# Mutating a minibinder against a resolvase HTH domain-containing protein

The target is a resolvase HTH domain-containing protein from Rhodobacterales.

Target sequence: MPKTVLPQNLAASLQHLPEHDIMRLAEALATELDRRGLTAPKEKAKPQSKSVPDPILSQLTQSQIGLIRSSIQAGVKPAALSRQFGITRAQITAALKEGK

Starting binder sequence: SLEGMSLEELRRRAINFLRRVKKRTEGNPKKRRAFKRLLLDVLDFMKEEMAKVARRRGVSEEELREAKRELKMEMVEFLKDDGDEEIMRKIMNN

Folding the sequences together gives this model.
């Protein structure tokens, strides 16, 4: 029996809700997670603040951005980094531009 | 993409990459400091990737925990001669 019983079409069901109800649901979920001592769910969660300055950059996690910057500073060439971690050159470029 | 790799393959690739990078930083203090930050960033990245592999392949939580511990132990070996206990502690406690 699966532990999670959310249907695959949950996202479609949520599209029917007004913004007010979505916000109430999000707050209730965050409160329950905090009460249980759980971390936020994986990236299906509704981040409270969204920064979307670059669509390519939004494909990367903080760990990937840090990895890219540290690698370049250590002298790794972008092509080698791309091969090693499966990161596109566009993603590498985006991560380096945002480092200003 | 790292799709299809076992936990051991992921660890080995990460360590081989770090070994090559460490060698390139010798004699350059700026790159050496970057290498220390890189260790922490690779650790964070690899924990995420190992978790994905464990879910896909049905690896037990105990086996996943051991793979992460082995990765951390190998990473600390890169710093043994530096004596930088703060970064070694950050790696082991991550």
């Amino acid at each position: 029996m699966p532990k999670t019983v959310l249907p695959q079409n949950l996202a479609a069901s949520l599209q029917h809700l007004p913004e007010h109800d979505i916000m109430r649901l999000a707050e209730a979920l965050a409160t329950e997670l905090d009460r249980r001592g759980l971390t936020a769910p994986k990236e299906k969660a509704k981040p409270q603040s969204k920064s979307v300055p670059d669509p390519i950059l939004s494909q990367l996690t903080q760990s990937q951005i840090g990895l890219i910057r540290s690698s370049i500073q250590a002298g790794v060439k972008p092509a080698a980094l791309s091969r090693q971690f499966g990161i596109t050159r566009a993603q590498i470029t985006a991560a380096l531009k945002e480092g200003k | 993409s790292l799709e299809g790799m076992s936990l051991e393959e992921l660890r080995r690739r990460a360590i081989n990459f770090l070994r090559r990078v460490k060698k390139r930083t010798e004699g350059n203090p700026k790159k050496r400091r970057a290498f220390k930050r890189l260790l922490l960033d690779v650790l964070d990245f690899m924990k995420e990737e190992m978790a994905k592999v464990a879910r896909r392949r049905g690896v037990s939580e105990e086996e996943l925990r051991e793979a992460k511990r082995e990765l951390k132990m190998e990473m600390v070996e890169f710093l043994k001669d530096d004596g930088d206990e703060e970064i070694m502690r950050k790696i082991m406690n991550n």

All structures here were generated by a model, and the effects on binding were predicted from them rather than measured.

## 1. E48M

The mutation E48M, in helix 2 of the binder, was predicted to be neutral. The glutamate had made a hydrogen bond to target S63, whereas methionine only grazed target T61 and S63. Elsewhere, binder R20 lost its hydrogen bond to target Q84. Since both bonds went without an evident penalty, neither seemed essential. The starting design remained the running best.

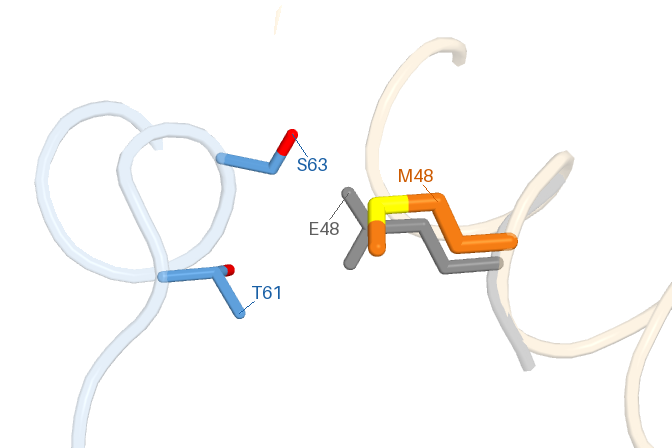
E48M beside target T61 and S63, with the old side chain in gray, the new one in orange and the target's residues in blue. Here and below, any dashes link polar atoms that lie close in one sampled model; a bond that most other predictions lack is treated as absent in the text.

## 2. R24S

Predicted binding was about the same with R24S, in helix 1. The long, positively charged arginine had only brushed target G75, and the small serine made similarly faint contact with target A74. A side chain at the rim of an interface often tolerates a large change in size and charge, as this one appeared to. The mutation was not kept.

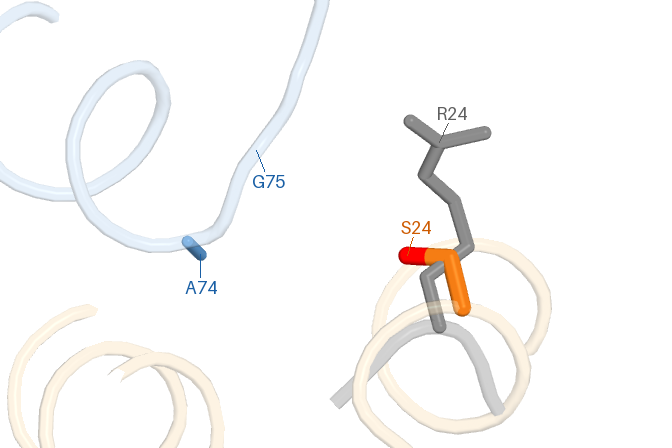
R24S, shown with target A74 and G75.

## 3. A34S

A34S, in helix 2, was expected neither to help nor to hurt. Serine, which is alanine with an added hydroxyl, rested against target Q73 and A74 just as alanine had, and the hydroxyl found no hydrogen bond with the target. Binder D41 gained packing against target S70, while binder K31 lost its packing against target A74. The running best retained alanine.

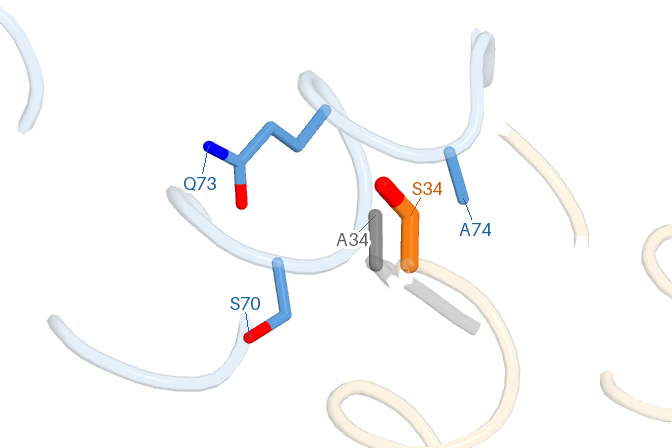
A34S, with target S70, Q73 and A74.

## 4. S1L

The S1L variant, altered in the loop at the binder's N terminus, was expected to be a weaker binder. Neither serine nor leucine made steady contact with the target, so the contacts do not explain the result. A hydrophobic side chain may be a poor fit for a chain end, but that is only a guess. The variant was discarded.

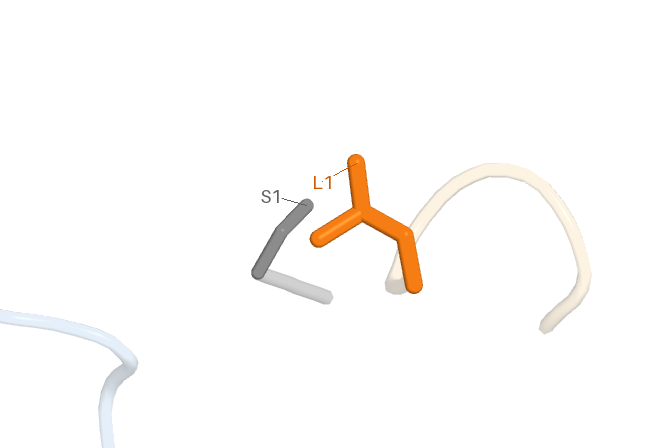
S1L, with the old binder laid onto the new pose and no target residue close enough to be drawn.

## 5. E48S

With E48S, the modelled interface neither improved nor deteriorated. The short serine gave up the glutamate's hydrogen bond to target S63 and made no lasting contact in its place. Together with E48M, this suggested that this helix 2 position contributed little: an acidic, a hydrophobic and a small polar side chain all fared alike. E48 stayed.

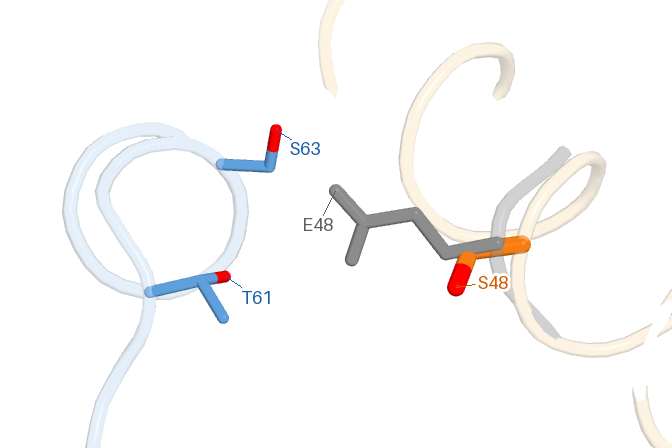
E48S, alongside target T61 and S63.

## 6. R55Q

R55Q, farther along helix 2, left predicted binding essentially unchanged. Neither the arginine nor the uncharged glutamine engaged the target consistently, so the positive charge appeared dispensable. Binder D41 again picked up packing against target S70, as it had with A34S, and again no benefit followed. The starting design was still the running best.

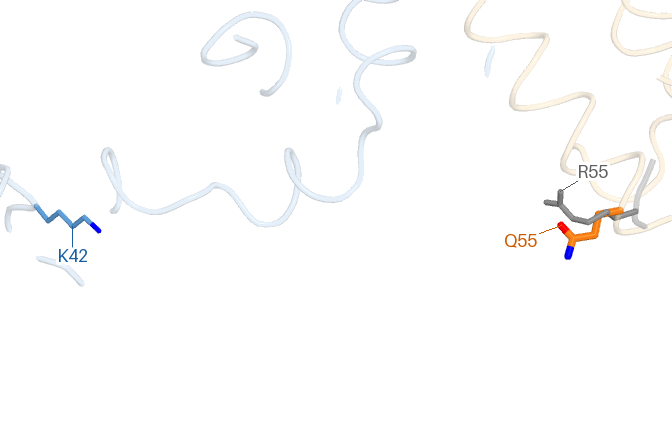
R55Q, shown with target K42.

## 7. D41L

The helix 2 mutation D41L was predicted to be deleterious. Aspartate had lain against target G66 and L67 and formed a hydrogen bond to target S70. Leucine preserved the packing, but its hydrocarbon side chain cannot bond to a serine hydroxyl.

Other contacts shifted too. Binder R20 lost its hydrogen bond to target Q84, and binder V42 and F45 stopped packing against target L67 and Q64, respectively, although binder R13 gained packing against target Q84. A plausible reading is that the aspartate's bond helped seat helix 2 on the target, a job that extra hydrophobic bulk could not do. D41 was retained.

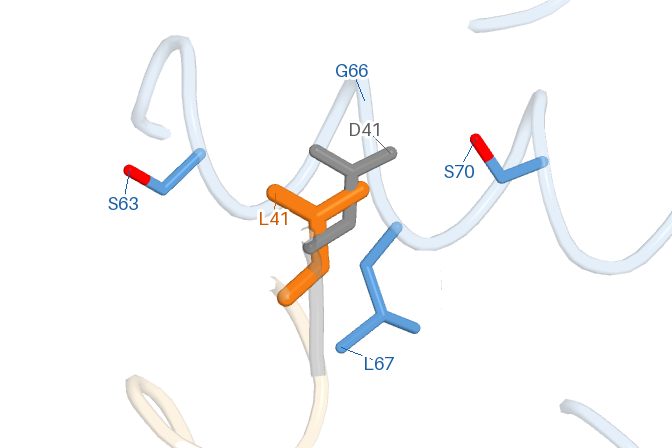
D41L, with target S63, G66, L67 and S70.

## 8. F45P

Predicted binding was far weaker with F45P, also in helix 2. Phenylalanine had nestled against target Q64, L67 and F85, a largely hydrophobic patch well suited to an aromatic ring. The proline variant could not be placed reliably on the target, so its contacts are unknown. Proline lacks the backbone NH needed for helical hydrogen bonding, and it probably distorted the helix as well as removing the ring's packing. The mutation was rejected.

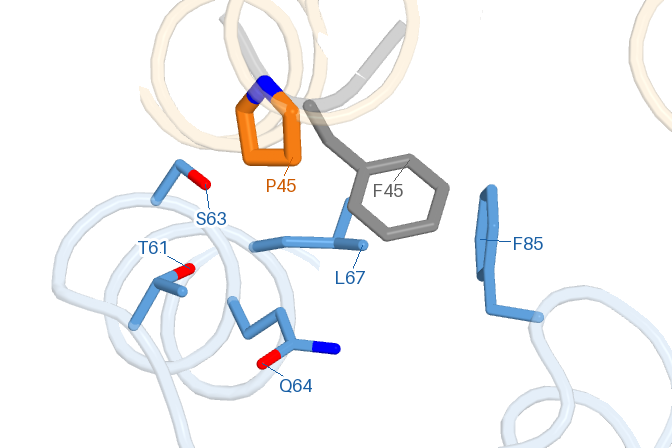
The F45P variant laid onto the earlier design's pose, with target T61, S63, Q64, L67 and F85.

## 9. F45L

At the same position, F45L was predicted to be neutral. Leucine kept the packing against target F85 but not against target Q64 or L67. Meanwhile, binder L38 gained packing against target L67, binder R13 did so against target Q84, and binder R24 came near the like charge of target K77.

Leucine is hydrophobic and favors helices, and binder L38 may have made up for its shorter reach. The contrast with proline suggests that an intact helix and some nonpolar packing mattered more than the ring itself. With no advantage to leucine, the running best kept F45.

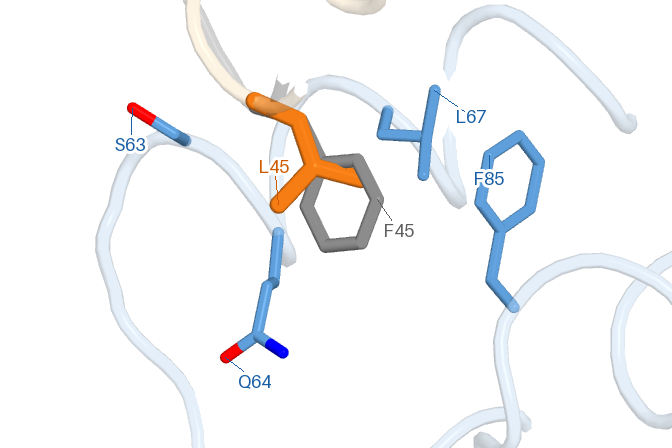
F45L, with target S63, Q64, L67 and F85.

## 10. R37K

The R37K variant was expected to bind about as well as the running best. Arginine at this helix 2 position had skimmed target S70 and Q73, and lysine skimmed only S70. The exchange conserved a long, positively charged side chain where there was little contact to lose, which probably accounts for the result. It was not carried forward.

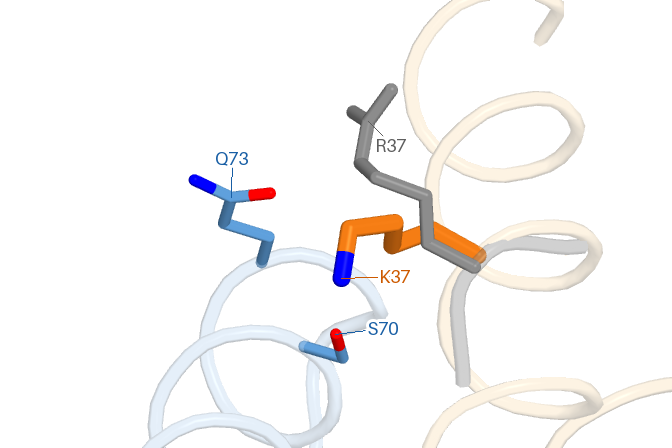
R37K, beside target S70 and Q73.

## 11. R13Y

The modelled interface improved with R13Y, in helix 1. Arginine had engaged target Q84 through hydrogen bonds that involved backbone atoms. Tyrosine still bonded to the backbone of target Q84, and it also bonded to that residue's side chain and packed against it. Binder V42 lost its packing against target L67, evidently an affordable loss.

Tyrosine combines a flat ring with a hydroxyl that can donate or accept a hydrogen bond, and it is less flexible than arginine. That combination may suit a glutamine, which offers both a polar amide and a short nonpolar stem. The R13Y variant became the running best.

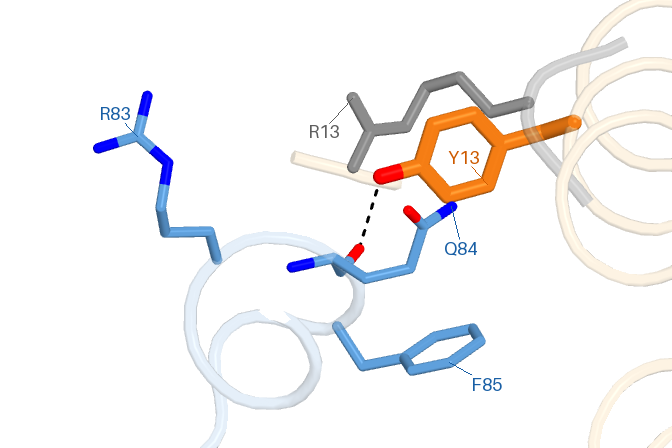
R13Y, with target R83, Q84 and F85.

## 12. K31R

Added to R13Y, the helix 2 mutation K31R made no appreciable difference to predicted binding. Lysine had leaned on target A74, and arginine extended that contact to target G75 in the adjoining loop. Neither target residue has a charged side chain to pair with, which may be why the broader contact brought nothing. Lysine stayed in the running best.

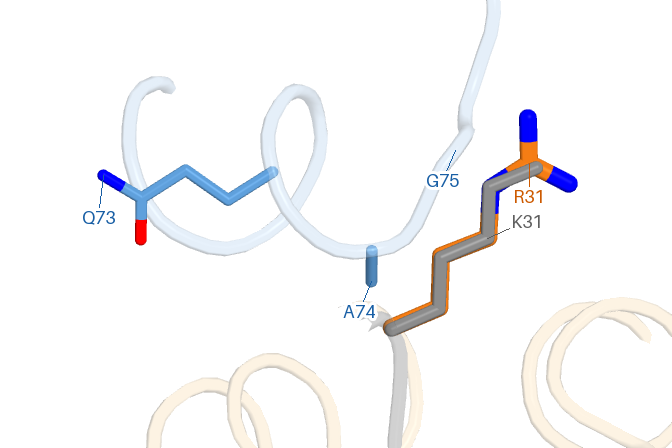
K31R, with the old binder laid onto the new pose and target Q73, A74 and G75 drawn.

## 13. M75I

M75I, in helix 3, was expected to help. Neither methionine nor isoleucine was in steady contact with the target, so the contacts offer no explanation. The branched, less flexible isoleucine might have altered how the binder's own helices fit together, though that remains speculation. The mutation was kept, and the running best now carried R13Y and M75I.

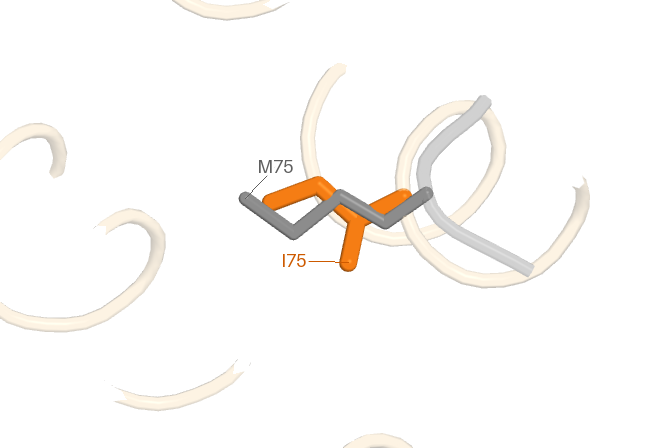
M75I, with no target residue near enough to be drawn.

## 14. F17H

Predicted binding was weaker after F17H, in helix 1. Phenylalanine had packed against target V76, Q84 and F85. Histidine kept the packing with F85 and formed a hydrogen bond to Q84, but no longer packed against V76 or Q84. In addition, binder Y13 and R20 lost their hydrogen bonds to the side chain of target Q84.

The smaller, more polar ring probably covered the hydrophobic patch less well, and it may have competed with its neighbors for the glutamine. A new hydrogen bond has to be weighed against whatever it displaces. F17 was retained.

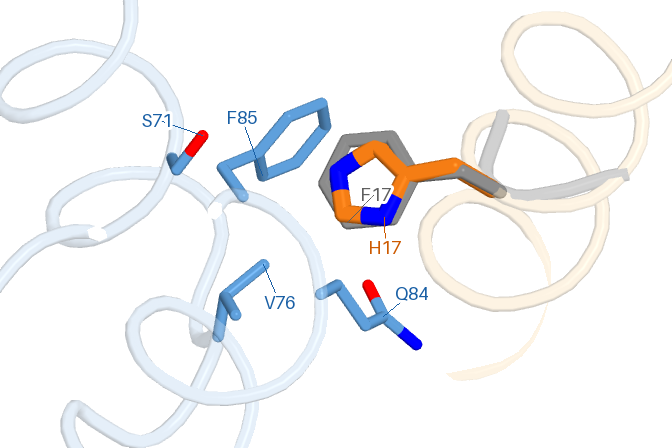
F17H, with target S71, V76, Q84 and F85.

## 15. K31R

K31R, tried this time alongside both R13Y and M75I, was again predicted to be neutral. In this running best, lysine already lay against target A74 and G75, and arginine simply reproduced those contacts. The two basic side chains thus looked interchangeable in both backgrounds, and the running best did not change.

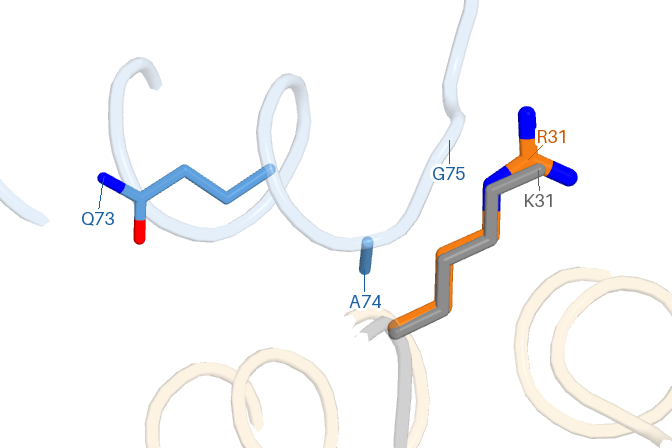
K31R, shown with target Q73, A74 and G75.

## 16. E66R

Reversing a charge in helix 3 with E66R left the modelled interface about as good as before. Neither glutamate nor arginine had a persistent contact with the target. Binder R24 came close to the similarly positive target K77, a potentially repulsive pairing that carried no evident net cost here or with F45L. The mutation was not adopted.

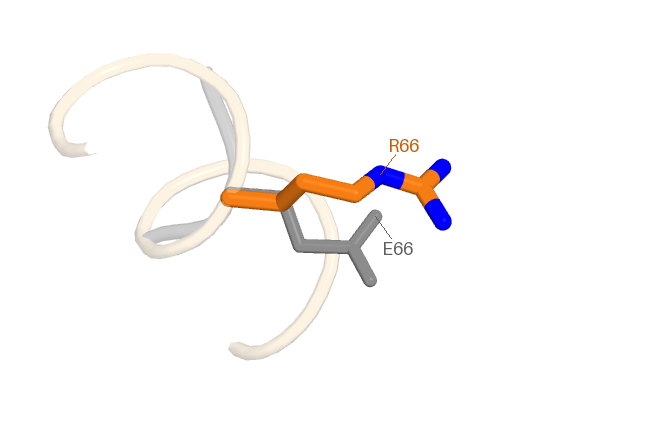
E66R, with no target residue close enough to appear.

## 17. M46Q

The modelled interface deteriorated with M46Q, in helix 2. Methionine and glutamine each made only glancing contact with target F85, but in the variant binder Y13 lost its hydrogen bond to the side chain of target Q84. The effect may therefore have been indirect: nonpolar methionine could support neighboring interface residues in a way that a polar amide of similar length could not. The running best kept M46.

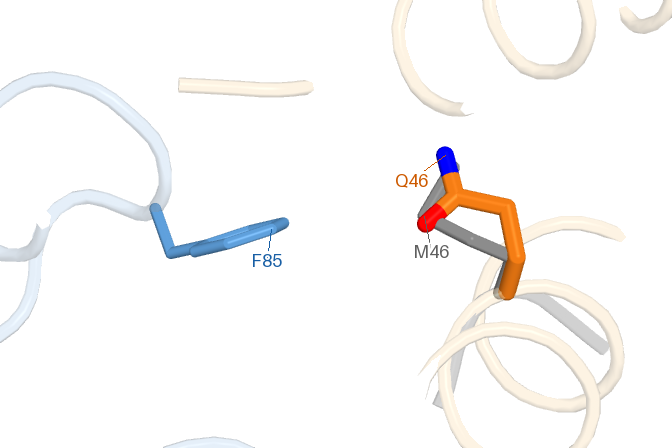
M46Q, beside target F85.

## 18. D44N

No real gain or loss in binding was expected from D44N, in helix 2. Aspartate and asparagine have nearly the same shape, and each only brushed target S63. Removing the negative charge seemed to matter little at so marginal a contact. The running best stayed as it was.

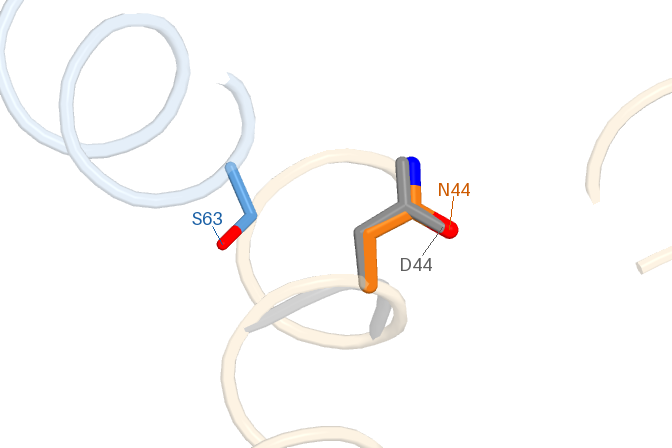
D44N near target S63, with the old binder laid onto the new pose.

## 19. E70R

E70R, a charge reversal in helix 3, was predicted to be neutral. This binder position made no steady contact with the target as either glutamate or arginine. As with E66R, a change of charge away from the interface appeared to have little influence, and the mutation was not kept.

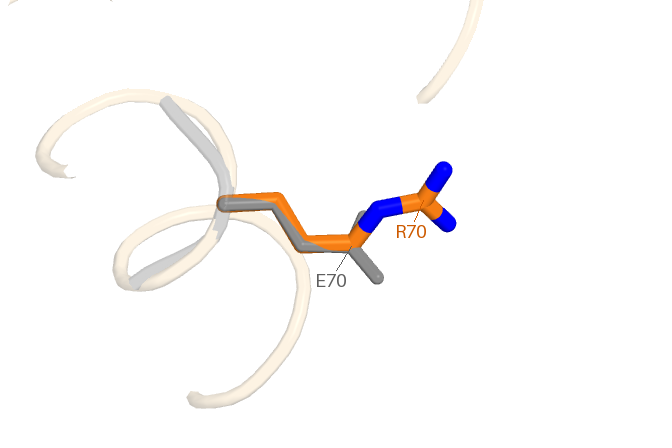
E70R, with no target residue within range to be drawn.

## The overall best design

The best design carried R13Y and M75I. Its predicted binding was far stronger than that of the starting design, and its interface was modelled with confidence.

Final binder sequence: SLEGMSLEELRRYAINFLRRVKKRTEGNPKKRRAFKRLLLDVLDFMKEEMAKVARRRGVSEEELREAKRELKMEIVEFLKDDGDEEIMRKIMNN

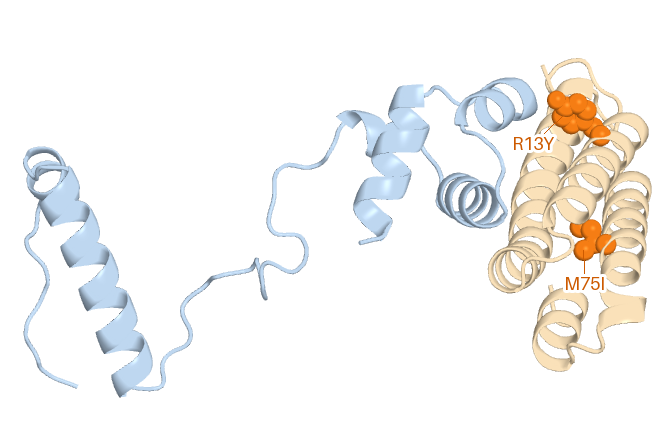
The whole final complex, with the target in pale blue, the binder in pale orange and the side chains changed by R13Y and M75I as orange spheres.

## What this target wants from a binder

The predictions favor a binder that covers target L67, V76 and F85 with hydrophobic side chains while offering hydrogen bonds to target S70 and Q84. On binder helix 1, that means tyrosine at position 13, to bond with and pack against target Q84, and a nonpolar ring at position 17, against target V76, Q84 and F85. On helix 2, it means a hydrogen-bond acceptor such as aspartate at position 41, facing target S70, and a helix-compatible hydrophobic residue, phenylalanine or leucine, at position 45. Binder V21 also packed against target V76, and binder L38 against target S70 and S71, but neither was mutated.

The predictions also favor methionine over glutamine at binder position 46, isoleucine over methionine at 75 and serine over leucine at 1, despite little or no direct contact. Binder positions 24, 31, 34, 37, 44, 48, 55, 66 and 70 were indifferent to the substitutions tried. At the interface, the changes to avoid are those that were predicted to weaken binding: a more polar side chain at binder position 17 or 46, a purely hydrophobic one at 41 and, above all, proline at 45.